The target was the chaperone protein DnaJ (HSP40) from Gammaproteobacteria.

Target sequence: MFVQVSVRQHAIFERDGANLHCDVPISFTTAALGGEIDVPTLDGRVRLKVTPECQTGKLFRLRNKGVKPVRGGAVGDLICRVTVETPVKLTDRQKELLRELEETMSDGDSHSPKQKSWFDGVKNFFDDIKK

Starting minibinder sequence: SYYDRYKGFDQYERDLKRRIIRELRRRGLPVPSDRELDRMMDEFYDEYAFPVGYDPNHERDLDAGADAFIKFFYGQ

Structure prediction before any mutation:
């Protein structure tokens, strides 16, 4: 209970010297449209501005939000890695809206360049084997 | 590691300074001296999480950062 809560709070941050690291999940709508989220720090919170079309793996630096070394030296930074979360427990209406969104994306290659690149590579791999 | 990925770590900071100057001029706002601007940017970065590394949103991130800076110091 209390011990588990303390472990969860500690587990938000991973230490690397004076620096802290955390993974920050964001909704896929915030990633696509942009928005603002609050990120916890050891001494409060900082507002993080997410610009549109944010991708998983994007990093943000919160200067001086790490830890102060015991033996002196500069306070480190907090480095946040953004993860775009795919929503779960979709209602029927939400499923319908997602299918309608998919239909508007007639040029899937321009909207999903990473997926296109991967499929092209897979195709080339199998083409090379058949030779 | 994360650090190998961020060899362009200071690129955003350099580009943001230039973007701020451009936006101040475009809006007809006073442009601080270079020394004053550096001091203001140091204060700004204590309160603003900024992106690091190479990213396709670089231009959008600069626009957002410059707008946030100008709102913070100029109230615009």
């Amino acid at each position: 209970m209390f011990v588990q809560v303390s472990v969860r709070q500690h587990a938000i941050f991973e230490r690397d010297g004076a620096n802290l690291h955390c993974d920050v999940p964001i909704s896929f709508t915030t990633a696509a449209l942009g928005g603002e989220i609050d990120v916890p720090t050891l001494d409060g919170r900082v507002r993080l501005k997410v610009t549109p079309e944010c991708q998983t793996g994007k990093l943000f630096r919160l200067r001086n939000k790490g830890v102060k070394p015991v033996r002196g030296g500069a306070v480190g930074d907090l480095i946040c890695r953004v993860t775009v979360e795919t929503p779960v427990k979709l209602t029927d209406r939400q499923k319908e809206l997602l299918r309608e969104l998919e239909e508007t994306m007639s040029d899937g290659d321009s909207h999903s360049p990473k997926q296109k690149s991967w499929f092209d590579g897979v195709k080339n791999f199998f083409d090379d084997i058949k030779k | 590691s994360y650090y190998d990925r961020y060899k362009g770590f200071d690129q955003y900071e350099r580009d943001l300074k230039r973007r701020i100057i451009r936006e101040l001029r475009r809006r007809g706002l006073p442009v601080p001296s270079d020394r004053e601007l550096d001091r203001m940017m140091d204060e700004f970065y204590d309160e603003y999480a900024f992106p690091v590394g190479y990213d396709p949103n670089h231009e959008r991130d600069l626009d957002a950062g410059a707008d946030a800076f100008i709102k913070f110091f100029y109230g615009q």

Every structure and outcome described here was a computational prediction, and none came from an assay.

The first trial made the swaps N57->Y/D61->T in the binder. N57, in the loop before helix 3, hydrogen-bonded to target T51 and the backbone of target P52, while D61, on helix 3, hydrogen-bonded to the same threonine and formed a salt bridge with target K58. Predicted affinity fell, and the starting design remained the current lead. The variant could not be placed reliably on the target. A bulky tyrosine and an uncharged threonine probably could not rebuild that polar network, though either might have been responsible.

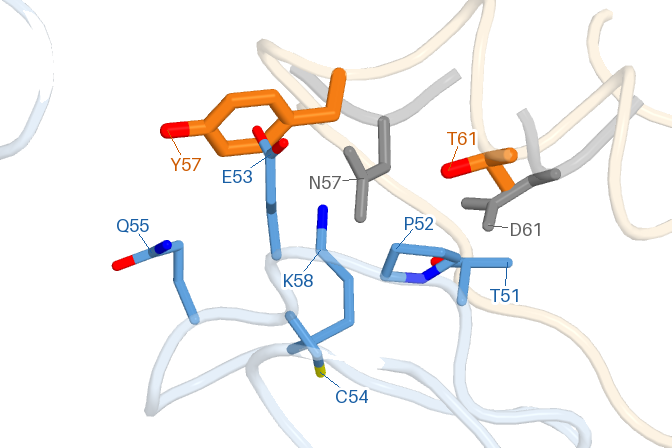
Binder swaps N57->Y/D61->T near target T51, P52 and K58, with old side chains in gray, new ones in orange and target residues in blue. Throughout, dashed lines are the polar contacts of just the one model drawn; the text follows the consensus of the predictions, so the two can differ.

Next came P51->I/A64->P. The binder's loop residue P51 rested against target F60, and its A64, on helix 3, against target K49. This pair was predicted to be severely damaging. No dependable binding arrangement emerged, perhaps because removing a proline loosened the loop or adding one disturbed the helix.

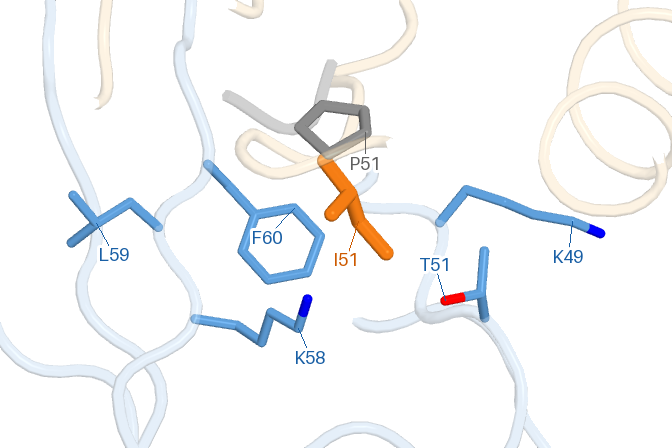
Binder swap P51->I beside target K58, L59 and F60.

The third trial, F9->I/F50->E, replaced phenylalanines on helix 1 and in the loop, both of which lay against target R61. The design ranked better and became the current lead. Binder I9 only grazed that arginine, whereas E50 kept the backbone hydrogen bond to it and added salt bridges with target R61 and R63. Binder V52 also gained contact with target F60, and binder D42 lost its bridge to R63. A polar side chain plausibly suited these arginines better than the ring at position 50 had, although neither swap was tested alone.

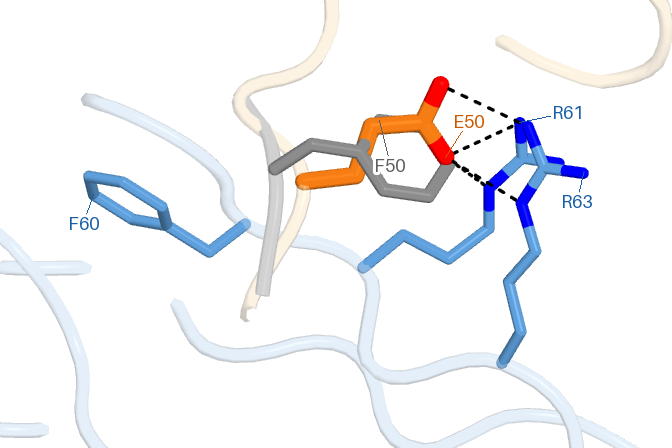
Binder swap F50->E with target F60, R61 and R63.

In E50->K/R60->K, lysines replaced that newly bridging glutamate and the binder's R60, a helix 3 residue that leaned on target T51 and paired with target E53. Predicted affinity decreased sharply, and the modelled complex was too uncertain to read. Repulsion between binder K50 and the target's arginines was a likely cause, but the swap on helix 3 could have contributed.

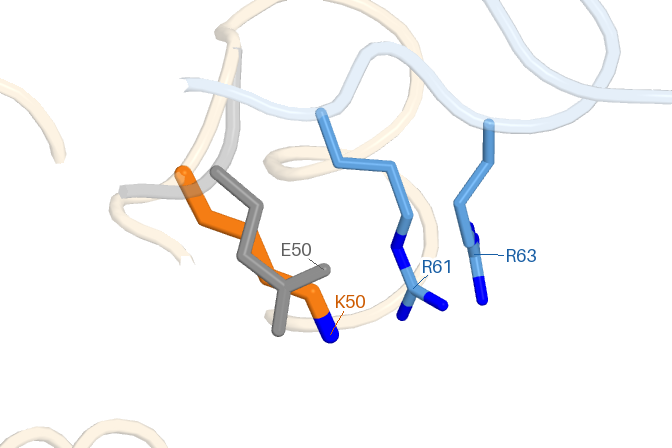
Binder swap E50->K next to target R61 and R63.

Trial five changed helix 2 with Y45->L/E47->D. Binder Y45 lay against target R63, and binder E47 only brushed target V46 and R47. Predicted affinity rose, so both swaps were carried forward. L45 kept the contact with R63, and the shorter D47 formed a salt bridge with target K65. Elsewhere, binder Y6 met target I79, while binder E13 and D42 bridged to target R61 and R63, respectively. Better charge pairing along this basic stretch may have explained the gain.

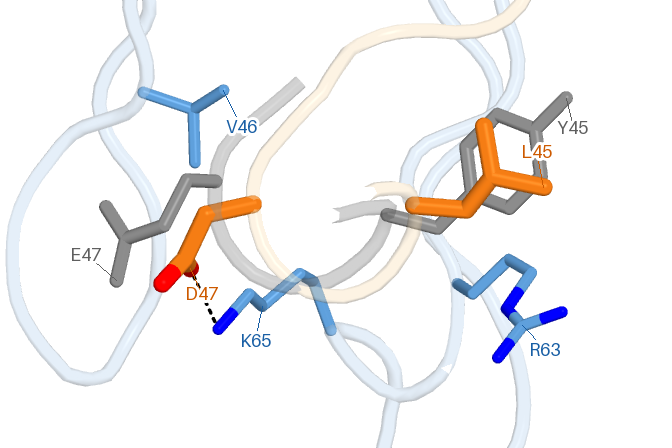
Binder swaps Y45->L/E47->D among target V46, R63 and K65.

The swaps Y2->Q/L45->M altered a helix 1 tyrosine touching target N19 and the helix 2 leucine touching target R63. They were predicted to be tolerated, with about the same ranking, and the current lead stayed. Binder Q2 found no lasting contact, while M45 still lay against the arginine. The salt bridges from binder E13 and D42 disappeared, which hinted that neither these nor the tyrosine were essential.

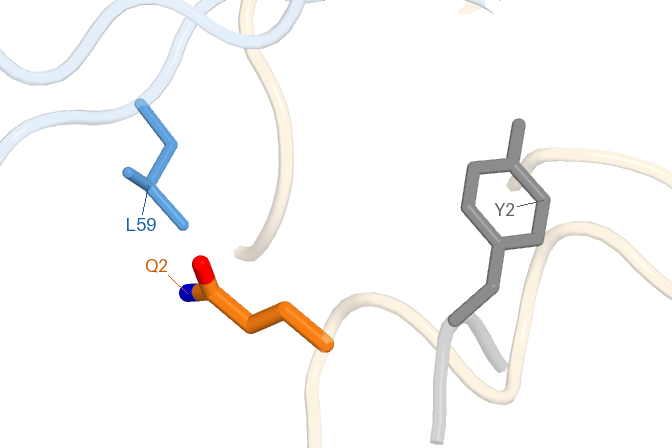
Binder swap Y2->Q near target L59, with the old binder superimposed on the new pose.

Trial seven introduced D47->F/N57->H. On helix 2, D47 had paired with target K65, and in the loop, N57 had hydrogen-bonded to target T51 and P52. The variant ranked worse. F47 merely skimmed target V46 and R47, and H57 moved to target E53, touching it and bonding to its backbone. These contacts, with a new one between binder Y48 and target K49, apparently did not make up for the polar interactions given away.

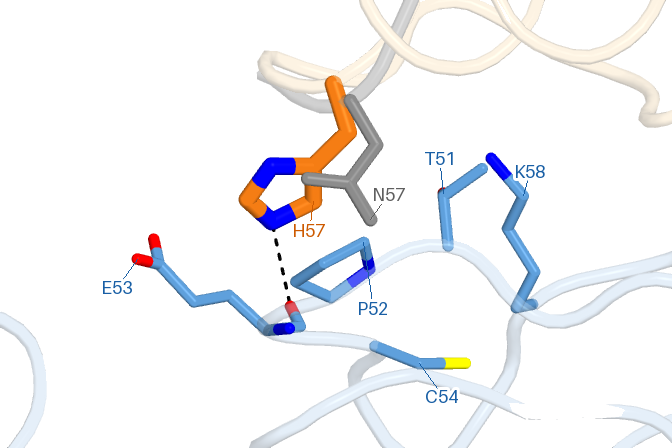
Binder swap N57->H alongside target T51, P52 and E53.

With I9->F/E50->Q, the eighth trial revisited helix 1 and the loop. In the current lead, I9 touched target R61, while E50 formed a salt bridge with that arginine and lay against target R63. Predicted affinity increased, making this the current lead. The restored F9 spread across target L59, F60 and R61, and binder Y6 gained a hydrogen bond to target D77. Q50 gave up the salt bridge but still rested on R61 and held its backbone. A negative charge at binder position 50 therefore seemed dispensable, at least with the broader aromatic contact in place.

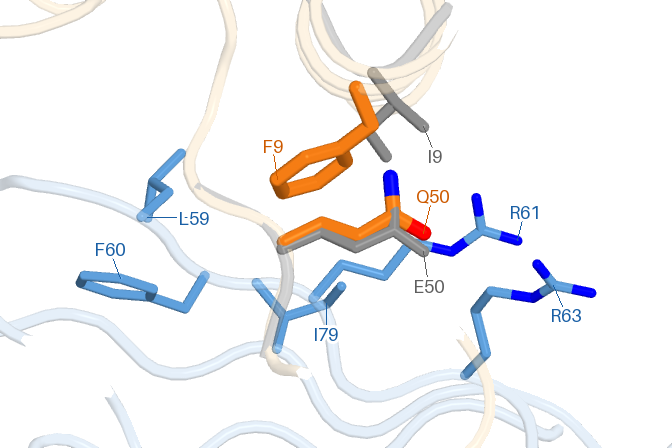
Binder swaps I9->F/E50->Q with target L59, F60, R61, R63 and I79.

Then F9->M/A64->E replaced that helix 1 ring, which covered target L59 through R61, and the helix 3 alanine against target K49. The combination was predicted to be damaging. M9 reached only R61, and binder Y6 lost its contacts with target R61 and D77. E64 touched target K49 and T51 without forming a salt bridge. The flexible methionine probably covered the target's strand less well than a flat ring, though the glutamate's share was unclear.

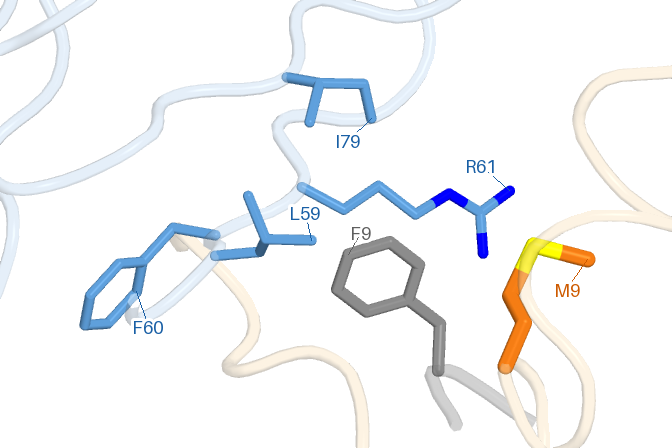
Binder swap F9->M facing target L59, F60, R61 and I79.

The tenth trial was N57->T/A64->R, at the loop asparagine bonded to target T51 and P52 and the helix 3 alanine beside target K49. Predicted affinity fell steeply. T57 hydrogen-bonded to target K58 instead, and R64 lay over target T51 and P52. Threonine may have been unable to reproduce the asparagine's bonding geometry, and the long arginine may have crowded the same target loop.

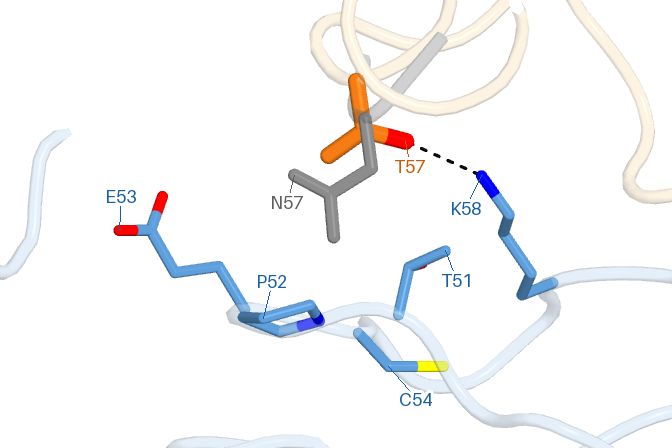
Binder swap N57->T near target T51, P52 and K58.

In D46->H/D61->N, the swaps fell on aspartates: D46 on helix 2 paired with target R63, and D61 on helix 3 engaged target T51 and K58. The design ranked far worse and yielded no trustworthy pose. Asparagine has nearly the shape of aspartate, so losing the charge at binder position 61 was a plausible cause, but the histidine also removed an acid from beside a basic target residue.

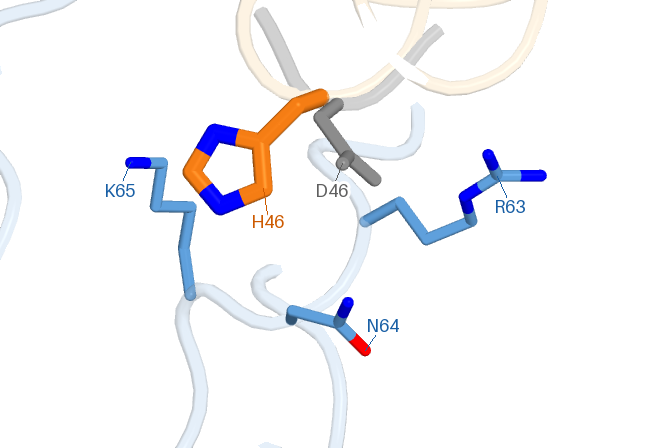
Binder swap D46->H beside target R63, N64 and K65.

Trial twelve combined L45->Q/D61->V, changing the helix 2 leucine on target R63 and, again, the aspartate that held target T51 and K58. A large decrease in predicted affinity followed, and the binder's placement was unresolved. Valine's side chain could offer neither a hydrogen bond nor a charge. Together with the threonine and asparagine variants, this suggested a need for aspartate at binder position 61, although each had carried a second swap.

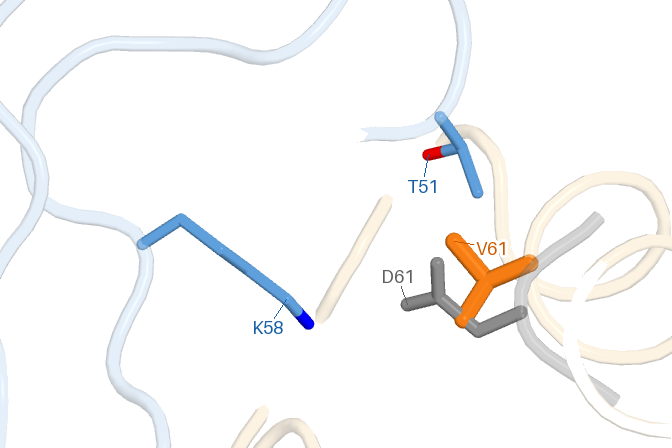
Binder swap D61->V with target T51 and K58.

The next pair was Y2->L/D42->N. By this point Y2, on helix 1, made only glancing contact with target N19, while D42, on helix 2, formed a salt bridge with target R63. The swaps were predicted to be advantageous and entered the current lead. L2 stayed just as peripheral, N42 hydrogen-bonded to R63, and binder E13 lost its bridge to target R61. These contacts did not explain the improvement.

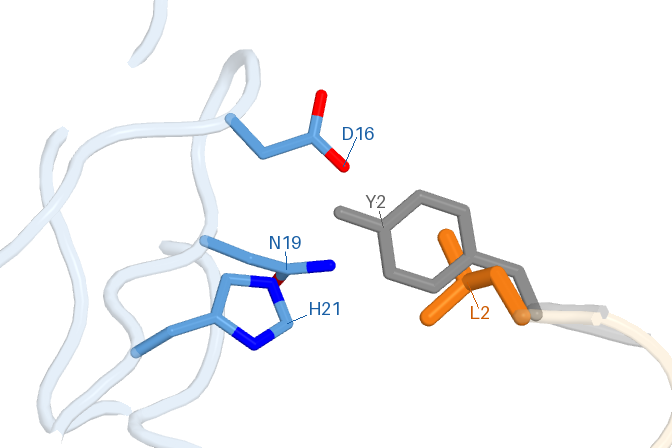
Binder swap Y2->L near target D16, N19 and H21.

Trial fourteen made F9->M/A49->T. On helix 1, F9 covered target L59, F60, R61 and I79, and in the loop, A49 nestled among target L48, F60 and L62. Predicted affinity fell a long way, with no credible complex to inspect. The branched, polar threonine probably fitted poorly in that small hydrophobic space, and the loss of the ring may have added to the cost.

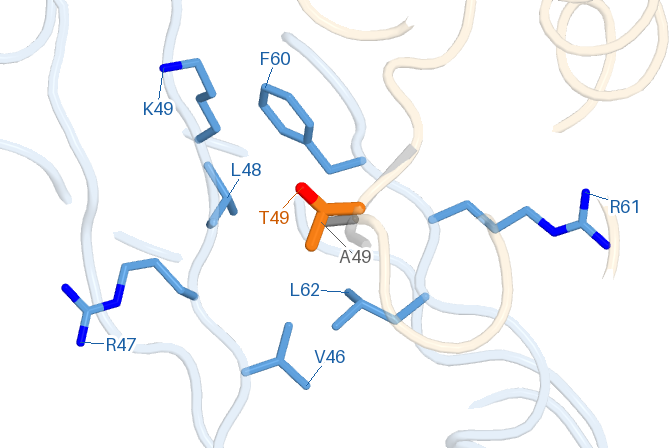
Binder swap A49->T among target L48, F60 and L62.

The swaps D46->N/N57->S changed a helix 2 aspartate that now scarcely reached target R63, N64 and K65, along with the loop asparagine bonded to target T51 and P52. This variant ranked much worse. N46 gained a hydrogen bond to target N64, but S57 turned to target K58, as threonine had. Serine was likely too short to stand in for an amide that could hold both the target's threonine and its neighboring backbone.

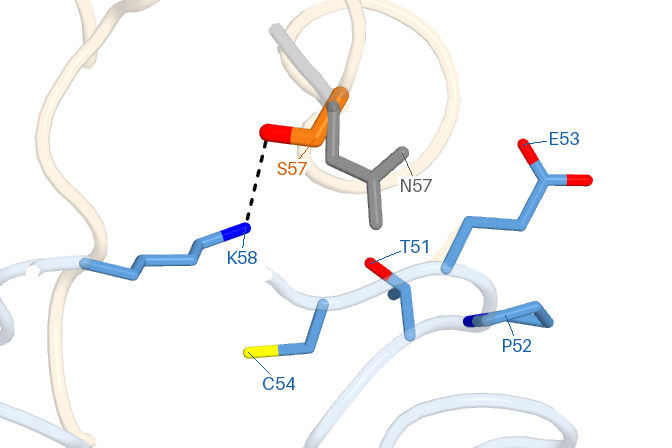
Binder swap N57->S alongside target T51, P52 and K58.

In trial sixteen, E13->L/R60->K, the helix 1 glutamate had been paired with target R63, and the helix 3 arginine had lain against target T51 and E53, forming a salt bridge with the latter. Predicted affinity decreased. L13 had no stable partner, while K60 kept the bridge and the T51 contact but no longer packed against E53. Either the missing acid or lysine's smaller contact surface could have accounted for the loss.

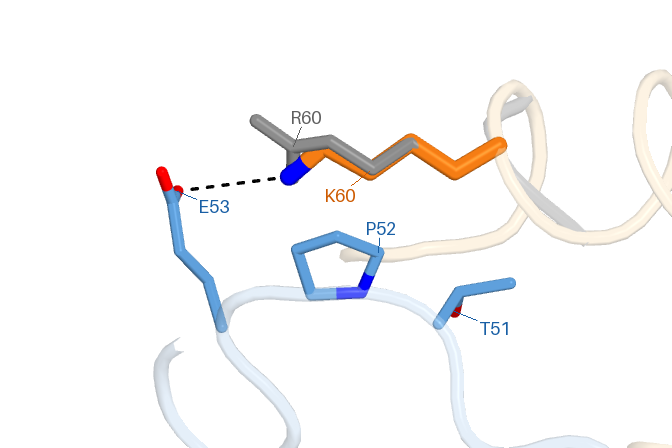
Binder swap R60->K beside target T51, P52 and E53.

Trial seventeen, A49->P/R60->K, changed the loop alanine tucked against target L48, F60 and L62, together with the same arginine on target T51 and E53. It was predicted to be strongly damaging. P49 kept the alanine's partners and added target V46, while K60 retained only its salt bridge. Binder D47 lost its bridge to target K65, and binder N57 traded its bond to T51 for one to the backbone of E53. Proline may have distorted the loop, so that extra local contact came at its neighbors' expense, though its effect was not isolated.

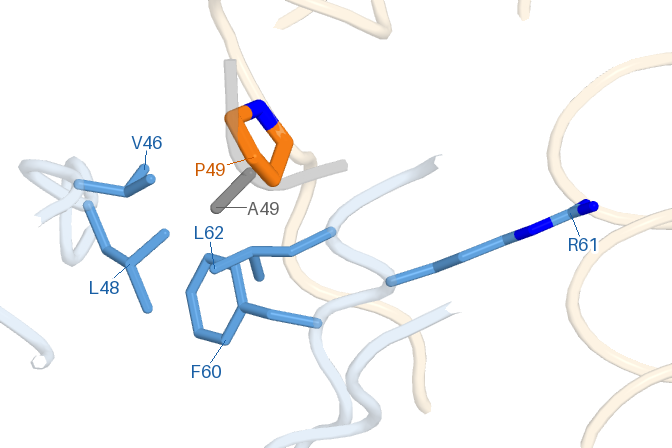
Binder swap A49->P among target V46, L48, F60 and L62.

The best design overall came from trial thirteen. It carried Y2->L/D42->N/Y45->L/E47->D/F50->Q, ranked far better than the start and had a confidently predicted interface.

Final sequence: SLYDRYKGFDQYERDLKRRIIRELRRRGLPVPSDRELDRMMNEFLDDYAQPVGYDPNHERDLDAGADAFIKFFYGQ

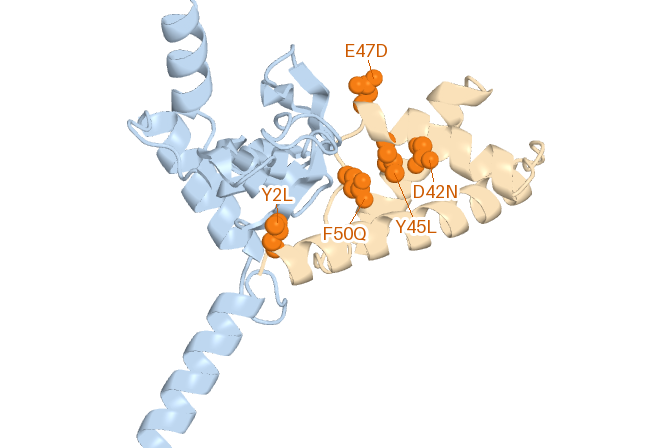
The whole final complex, with the target in pale blue, the binder in pale orange and side chains that differ from the start as orange spheres.

For this target, the predictions favored a binder loop lying along the strand from target K58 to L62. Binder Q50 and V52 made backbone hydrogen bonds to target R61 and L59, binder P51 rested on target F60, and binder D55 paired with target K58. Around that core, they favored a small alanine at binder position 49, a broad aromatic ring at 9, and glutamine or glutamate at 50. Facing target T51 to E53 and K58, the preferred binder residues were the amide of N57, the arginine at 60 and the acid of D61. Beside target R63 and K65, the best design used binder N42, a nonpolar L45 and a short acidic D47, while binder position 2 accepted varied side chains.

Because swaps came in pairs, these preferences remained inferences. Within that limit, the predictions argued against a positive charge at binder position 50, larger residues at 49 or 64, methionine at 9, and replacing the binder's P51, N57, R60 or D61.